Designing a minibinder against a Clostridium botulinum sigma-70 family sigma factor

The chemical problem at this site on the Clostridium botulinum sigma-70 family RNA polymerase sigma factor was a mixed surface. Greasy helical side chains lay among charges and amides, so a 75-residue binder had to cover the former without stranding the latter. All structures and outcomes here were computed, with each edit's effect inferred from a predicted interface and never measured.

Target: MNYKDIENLVIEAKRGDDEALLKLMVQFKPFIFKTANSFNIKNYDTFDLVQIGYIALINAVDKYKVGSNSFSSYVYTTIKNCMKCTARNNKKHKNILSINSTINECESL

Starting binder: SAEKYFIEQNKEVGEEIKEEYPDDEEKVKEALKEIQEYYKEAFEKFKNSSLAELLGNDEFMKIFAKIVRVINKLQ

The predicted pose of the binder on its target:
């Protein structure tokens, strides 16, 4: 999938197209799994880290400025940084709300 | 198991969302209703699945994304 195909999916996903968002999740799934498997975080298993990766991707779709450099580069950096930041901010609860909150805190740095 | 995961997620998100957004009672009520319906759908479809099976399932990924987006509307 080329730059333009990805950018078009991001535009449609921003508009609430669930199928476009799913296609982006499927596109980045191998990277998310590879990155999750490269981290060893206390009390976080692979399922937890893959959730972090997907939440970071979904948030990146909403935050990405269409027409900027590259969505893929933005996503690669964002997912890696979110997992590093999670290692520093190991929260008591690992639900979707607390994971999303941690990701937002890490991105504001 | 997936069943335990869905039960725990629904309970914890329900409790914590009220703490995070105490002044947005109507938004929180609407968000909780949507999230509970999505977790119910996931439970009914995937309660007998392992967590590993969920990670690769496109239908689950769609439900998961919908829950995340409901949470993002509160921000």
């Amino acid at each position: 999938m080329n730059y333009k195909d990805i950018e078009n999916l991001v535009i449609e996903a921003k508009r609430g197209d669930d199928e476009a968002l799913l296609k982006l999740m499927v596109q980045f799934k191998p990277f998310i799994f590879k990155t999750a498997n490269s981290f060893n975080i206390k009390n976080y298993d692979t399922f937890d880290l893959v959730q972090i990766g997907y939440i970071a991707l979904i948030n990146a779709v909403d935050k990405y400025k269409v027409g900027s450099n590259s969505f893929s580069s933005y996503v690669y950096t964002t997912i890696k940084n979110c997992m590093k930041c999670t290692a520093r901010n190991n929260k008591k609860h690992k639900n979707i709300l607390s994971i999303n909150s941690t990701i937002n805190e890490c991105e504001s740095l | 198991s997936a069943e335990k995961y869905f039960i725990e997620q629904n309970k914890e998100v329900g409790e914590e969302i009220k703490e995070e957004y105490p002044d947005d009672e109507e938004k929180v009520k609407e968000a909780l209703k949507e999230i509970q319906e999505y977790y119910k759908e996931a439970f009914e479809k995937f309660k007998n699945s392992s967590l590993a099976e969920l990670l690769g399932n496109d239908e689950f990924m769609k439900i998961f994304a919908k829950i995340v987006r409901v949470i993002n509307k509160l921000q």

Each mutant was compared with the baseline, the best design up to that point. Edits always refer to the binder.

Mutant 1. Y5A truncated Tyr5 in helix 1, which had rested on target Phe47 and hydrogen-bonded to target Gln51. With this edit, binding was predicted to go down, and the baseline stayed. Alanine made no lasting contact, and binder Gln9 lost its bond to the backbone of target Ile96, suggesting that the tyrosine helped seat the helix.

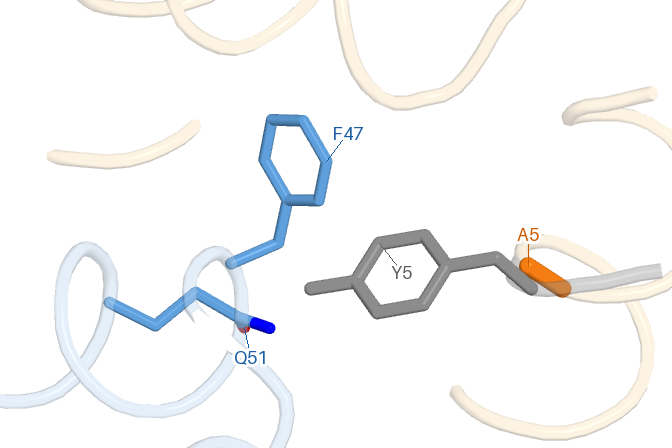
Y5A beside target Phe47 and Gln51, with the old side chain gray, the new one orange and target residues blue. Each close-up shows one of several predicted models, with close polar atoms joined by dashes; the discussion ignores those that don't recur across predictions.

Mutant 2. K62E reversed the charge of Lys62 in helix 4, the salt-bridge partner of target Glu19. The variant seemed, in the model, to bind about as strongly as the baseline and was not kept. Glu62 only grazed the target, while binder Arg69 switched from target Asp62 to Asp18. The original bridge was apparently dispensable.

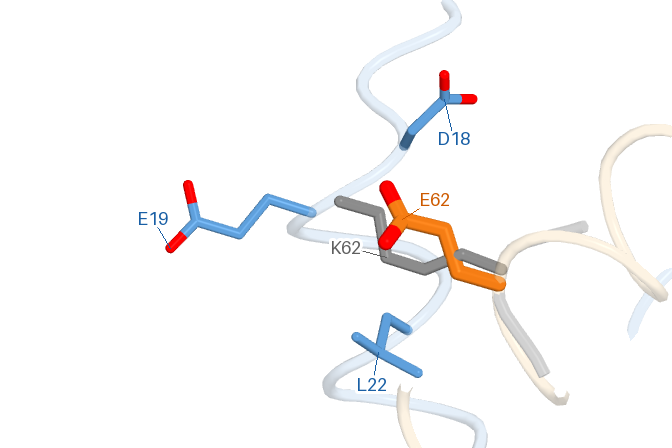
K62E with target Asp18, Glu19 and Leu22.

Mutant 3. Y5E and E16D changed Tyr5 again, along with Glu16, which had hydrogen-bonded to target Asn95. The variant showed reduced predicted binding and was dropped. Asp16 kept that bond and added a salt bridge to target Lys94, but Glu5 found no stable partner. Losing the ring was a plausible cause, as with Y5A, though Asp16 was never tested alone.

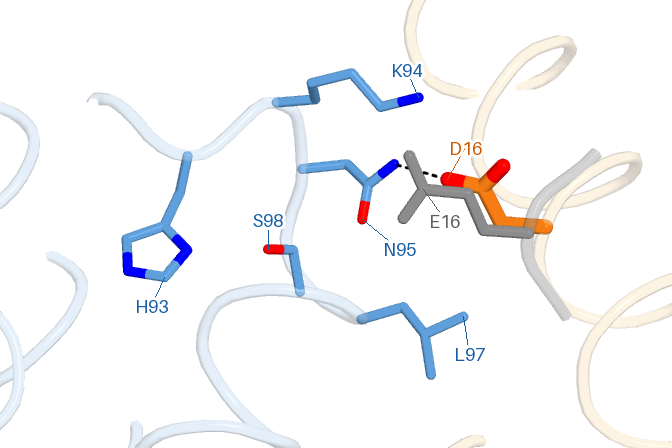
E16D near target Lys94 and Asn95.

Mutant 4. E12D and Q75L altered Glu12 in helix 1 and the terminal Gln75, hydrogen-bonded to target Asn95 and Asn104 respectively. With both applied, binding was expected to fall, so neither was kept. Asp12 still touched Asn95 and Leu75 lay against target Asn100, but both bonds were gone. Shorter reach or lost polarity could have been responsible.

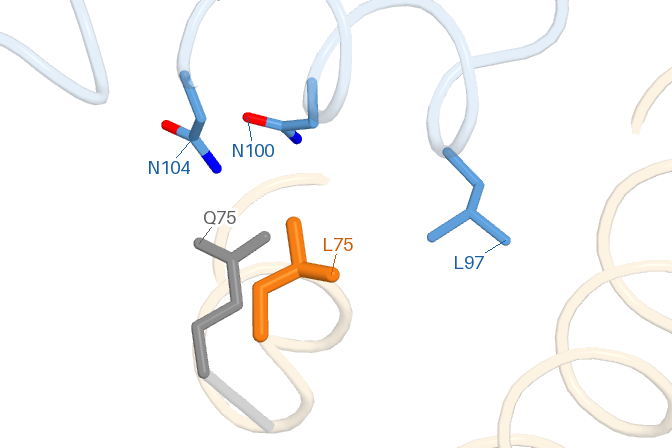
Q75L with target Leu97, Asn100 and Asn104.

Mutant 5. E12A removed the carboxylate that had bonded to target Asn95. Modelled binding appeared about equal to the baseline, which stood. Ala12 still touched Asn95, and binder Glu20 gained a hydrogen bond to target Ser101. The Glu12 bond looked expendable, casting suspicion on Q75L in the previous mutant without proving it.

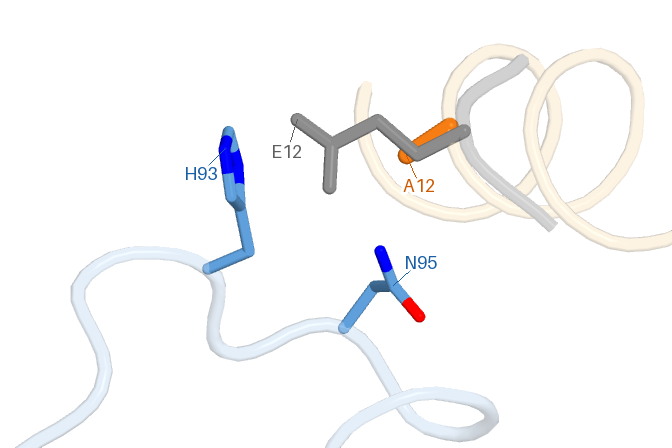
E12A beside target His93 and Asn95.

Mutant 6. I67W and R69L both fell in helix 4. Ile67 had only brushed target Ile96, whereas Arg69 had engaged the target's Ala13 backbone, Leu21 and Asp62. The variant showed weaker computed binding and was discarded. Trp67 settled against Ile96 and Leu69 against target Ile58. Those greasy contacts perhaps failed to repay the arginine's polar bonds, although tryptophan's bulk could also have hurt.

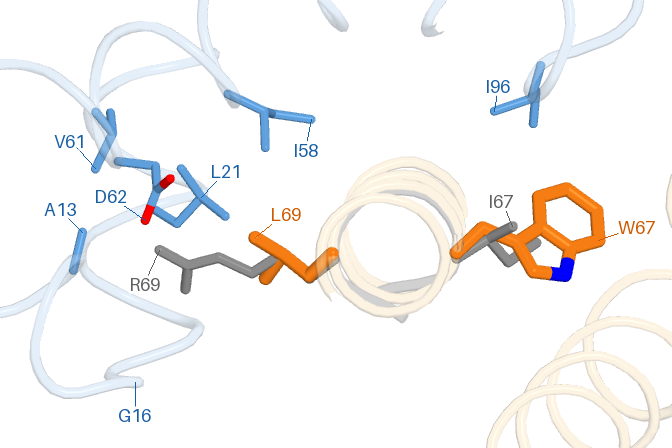
R69L and I67W with target Ala13, Leu21, Ile58, Asp62 and Ile96.

Mutant 7. Q9E and Y39V changed Gln9, which had touched target Asn95 and bonded to the Ile96 backbone, and Tyr39 in helix 2, which had skimmed Ile96. Together they were predicted to send binding sharply down and were rejected. Glu9 bonded to the target's Lys94 backbone instead, binder Asn10 took over at Ile96, and Val39 had no firm contact. Helix 1 seemingly shifted, but either edit could have caused that.

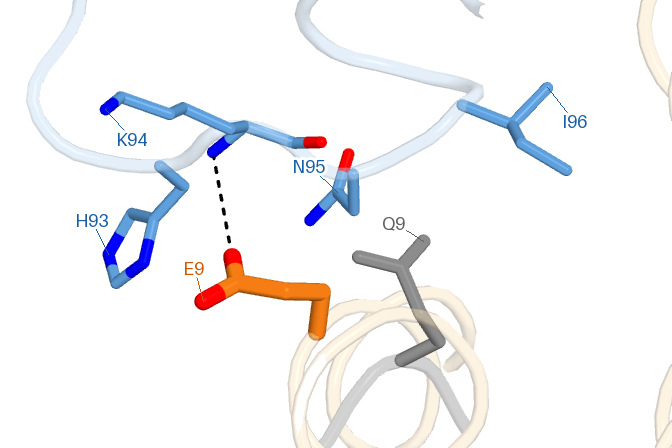
Q9E with target Lys94, Asn95 and Ile96.

Mutant 8. L55M and G56E were neighbors in helix 3. Leu55 had covered target Phe33, Phe47 and Val50, with a backbone bond to Tyr54, while Gly56 had hardly reached target Lys29. The variant was predicted to bind more strongly and became the baseline. Met55 kept the backbone bond and spread across target Phe47, Val50, Gln51 and Tyr54. Glu56 took over Phe33 and bonded to Lys29 through its own backbone. Fuller coverage of this aromatic patch probably helped, with credit belonging to the pair.

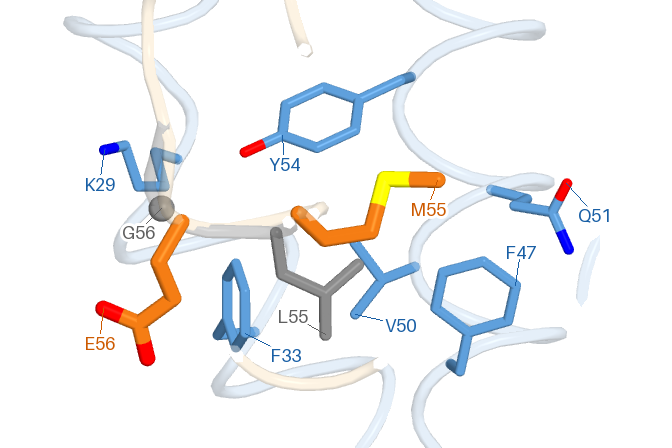
L55M and G56E with target Lys29, Phe33, Phe47, Val50, Gln51 and Tyr54.

Mutant 9. D58E lengthened Asp58 in helix 4, which now touched target Leu22 and formed a salt bridge with target Lys29. The variant showed improved predicted binding and was carried forward with L55M and G56E. Glu58 gave up the bridge but lay across target Leu22 and Val26. Its extra methylene likely provided useful nonpolar contact.

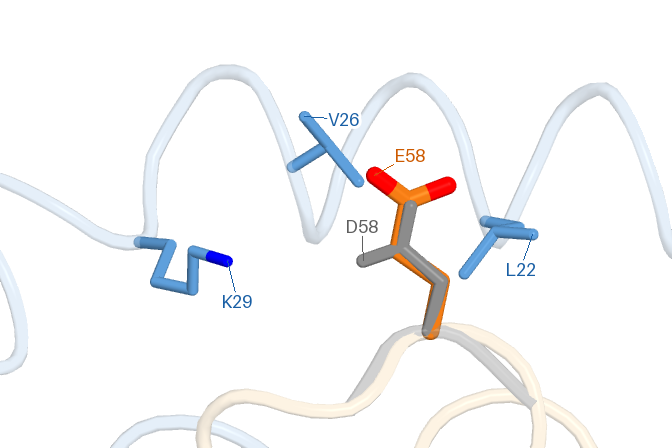
D58E with target Leu22, Val26 and Lys29.

Mutant 10. Y5F and E58Q removed the hydroxyl that bonded to target Gln51 and the charge from the side chain lying over target Leu22 and Val26. Under these edits, binding was expected to drop, and the baseline held. Phe5 retained only Phe47 on the target, while Gln58 preserved the glutamate's contacts. That pointed toward the hydroxyl, although the lost charge may also have mattered.

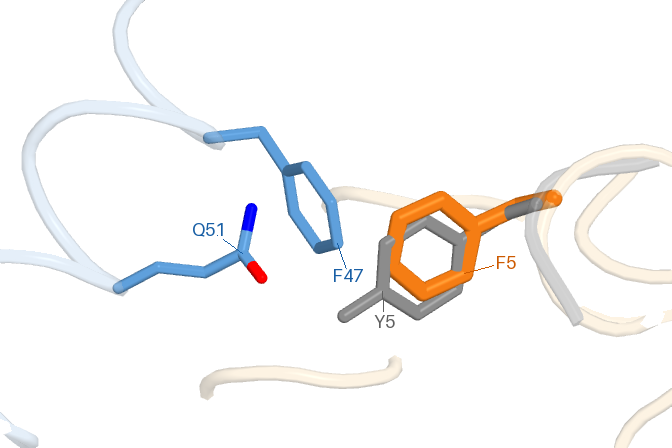
Y5F beside target Phe47 and Gln51.

Mutant 11. Y21F changed loop residue Tyr21, which had made glancing contact with target Leu97. It seemed to match the baseline in predicted binding and was not adopted. Phe21 made the same slight contact, so the hydroxyl probably contributed little.

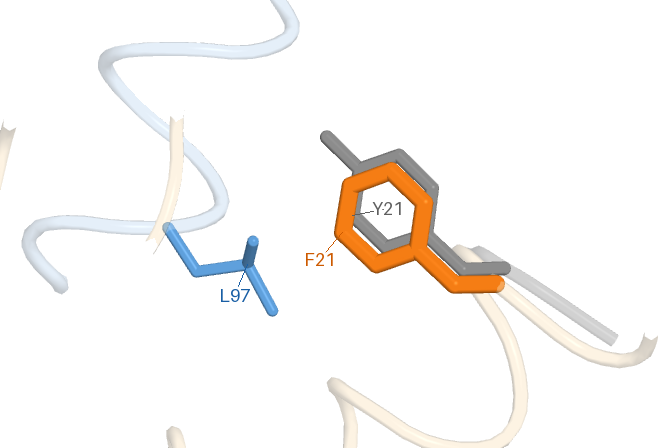
Y21F near target Leu97.

Mutant 12. Y39F and K47G changed Tyr39, at the fringe of target Ile96, and Lys47, a loop residue without a regular target partner. The variant showed essentially unchanged computed binding, leaving the baseline in place. Both replacements remained peripheral, which may explain the tolerance, although binder Ile67 and Val68 lost contact with Ile96.

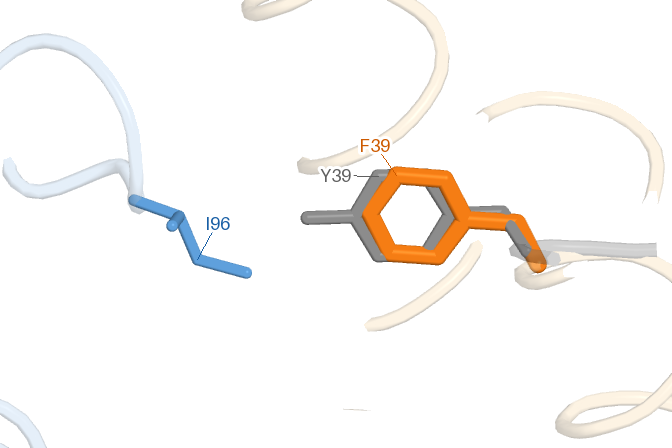
Y39F near target Ile96.

Mutant 13. A52L enlarged Ala52 in helix 3, which had stood clear of the target, and M61L replaced Met61 in helix 4, which had spanned target Leu22, Met25, Val26, Lys29 and Tyr54. With the pair applied, binding was predicted to stay about flat, and neither was retained. Leu52 reached target Thr46 and Phe47, while Leu61 held only Met25 and Tyr54. A gain and a loss may have cancelled.

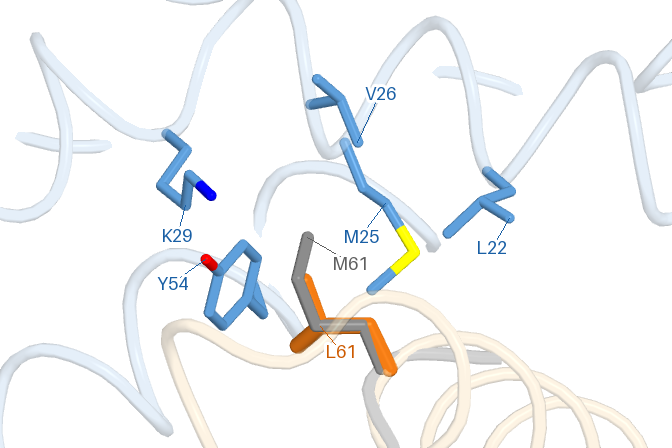
M61L with target Leu22, Met25, Val26, Lys29 and Tyr54.

Mutant 14. E58V and N72L replaced Glu58, over target Leu22 and Val26, and Asn72 in helix 4, hydrogen-bonded to target Asn59 and Asn100. The variant appeared to bind less strongly in the model and was set aside. Val58 no longer reached Val26, and Leu72 merely grazed its surroundings. Valine was probably too short and leucine ill-suited to amide partners, but their effects were not separated.

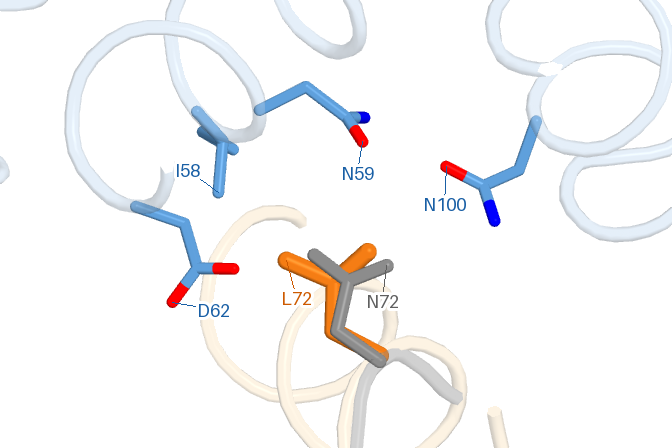
N72L with target Ile58, Asn59, Asp62 and Asn100.

Mutant 15. E20Q and L51F changed Glu20 in helix 1, which had touched target Leu97 and bonded to Ser101, and Leu51 in helix 3, which had leaned on target Phe47. The variant showed lower predicted binding and was not kept. Gln20 lost the bond, while Phe51 still met Phe47. That bond also vanished in mutants 12 and 13 without a net penalty, so it was an incomplete explanation.

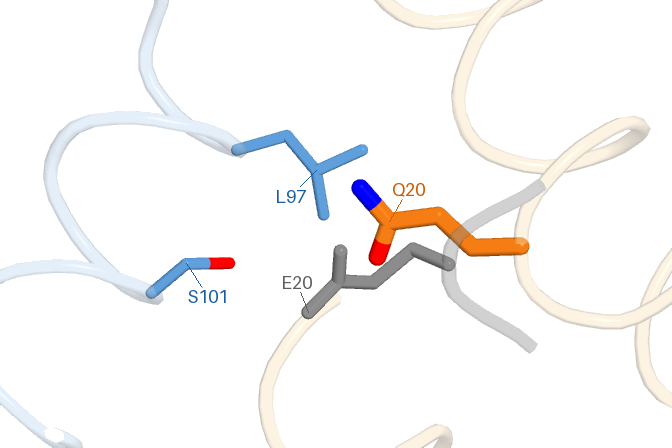
E20Q with target Leu97 and Ser101.

Mutant 16. Y21I replaced the loop ring that had brushed target Leu97. With this edit, binding was predicted to fall steeply, and the baseline remained. Ile21 made no persistent contact, and binder Val13 and Glu16 lost their hold on target Asn95. Since phenylalanine was tolerated, the ring may have supported the binder's shape and positioned helix 1. Its direct contact was too slight to explain the loss.

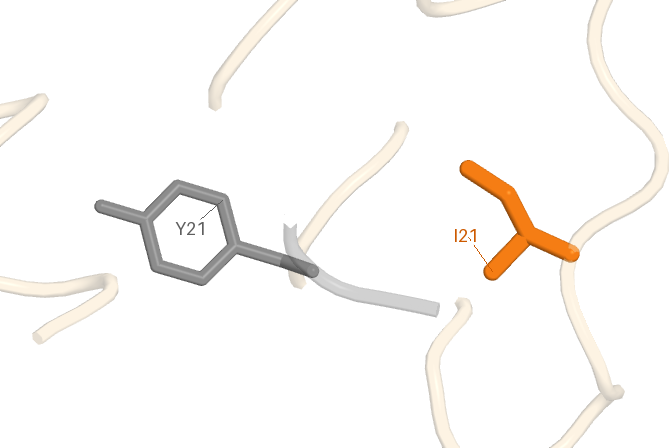
Y21I with the old binder laid onto the new pose and no target residue near enough to draw.

The best design was mutant 9, carrying L55M, G56E and D58E. Its predicted binding was far better than the starting binder's, and its interface was modelled with confidence.

Final binder: SAEKYFIEQNKEVGEEIKEEYPDDEEKVKEALKEIQEYYKEAFEKFKNSSLAELMENEEFMKIFAKIVRVINKLQ

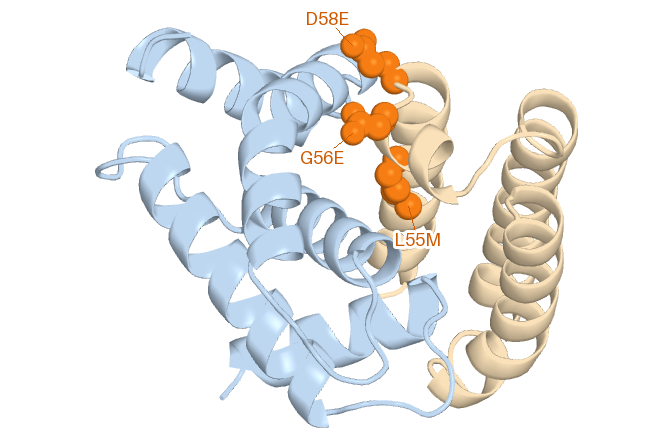
The final complex, with the target pale blue, the binder pale orange and side chains that differ from the start as orange spheres.

Overall, the predictions favored long, flexible side chains over the target's greasy patches: binder Met55 and Glu56 together across target Phe33, Phe47 and Tyr54, and binder Glu58 over target Leu22 and Val26. Binder Met61, Phe64, Ala65, Val68 and Ile71 formed the rest of the nonpolar face, though only Met61 was varied.

Around that face, the predictions favored tyrosine at binder position 5, for target Phe47 and Gln51, and an aromatic ring at 21. More tentatively, since the evidence came from paired edits, they favored keeping binder Gln9, Glu20, Arg69, Asn72 and Gln75 for their polar partners. Binder Glu12 and Lys62 looked negotiable. The changes to avoid were removing the ring at 5 or 21 and, probably, swapping hydrogen-bonding side chains for leucine.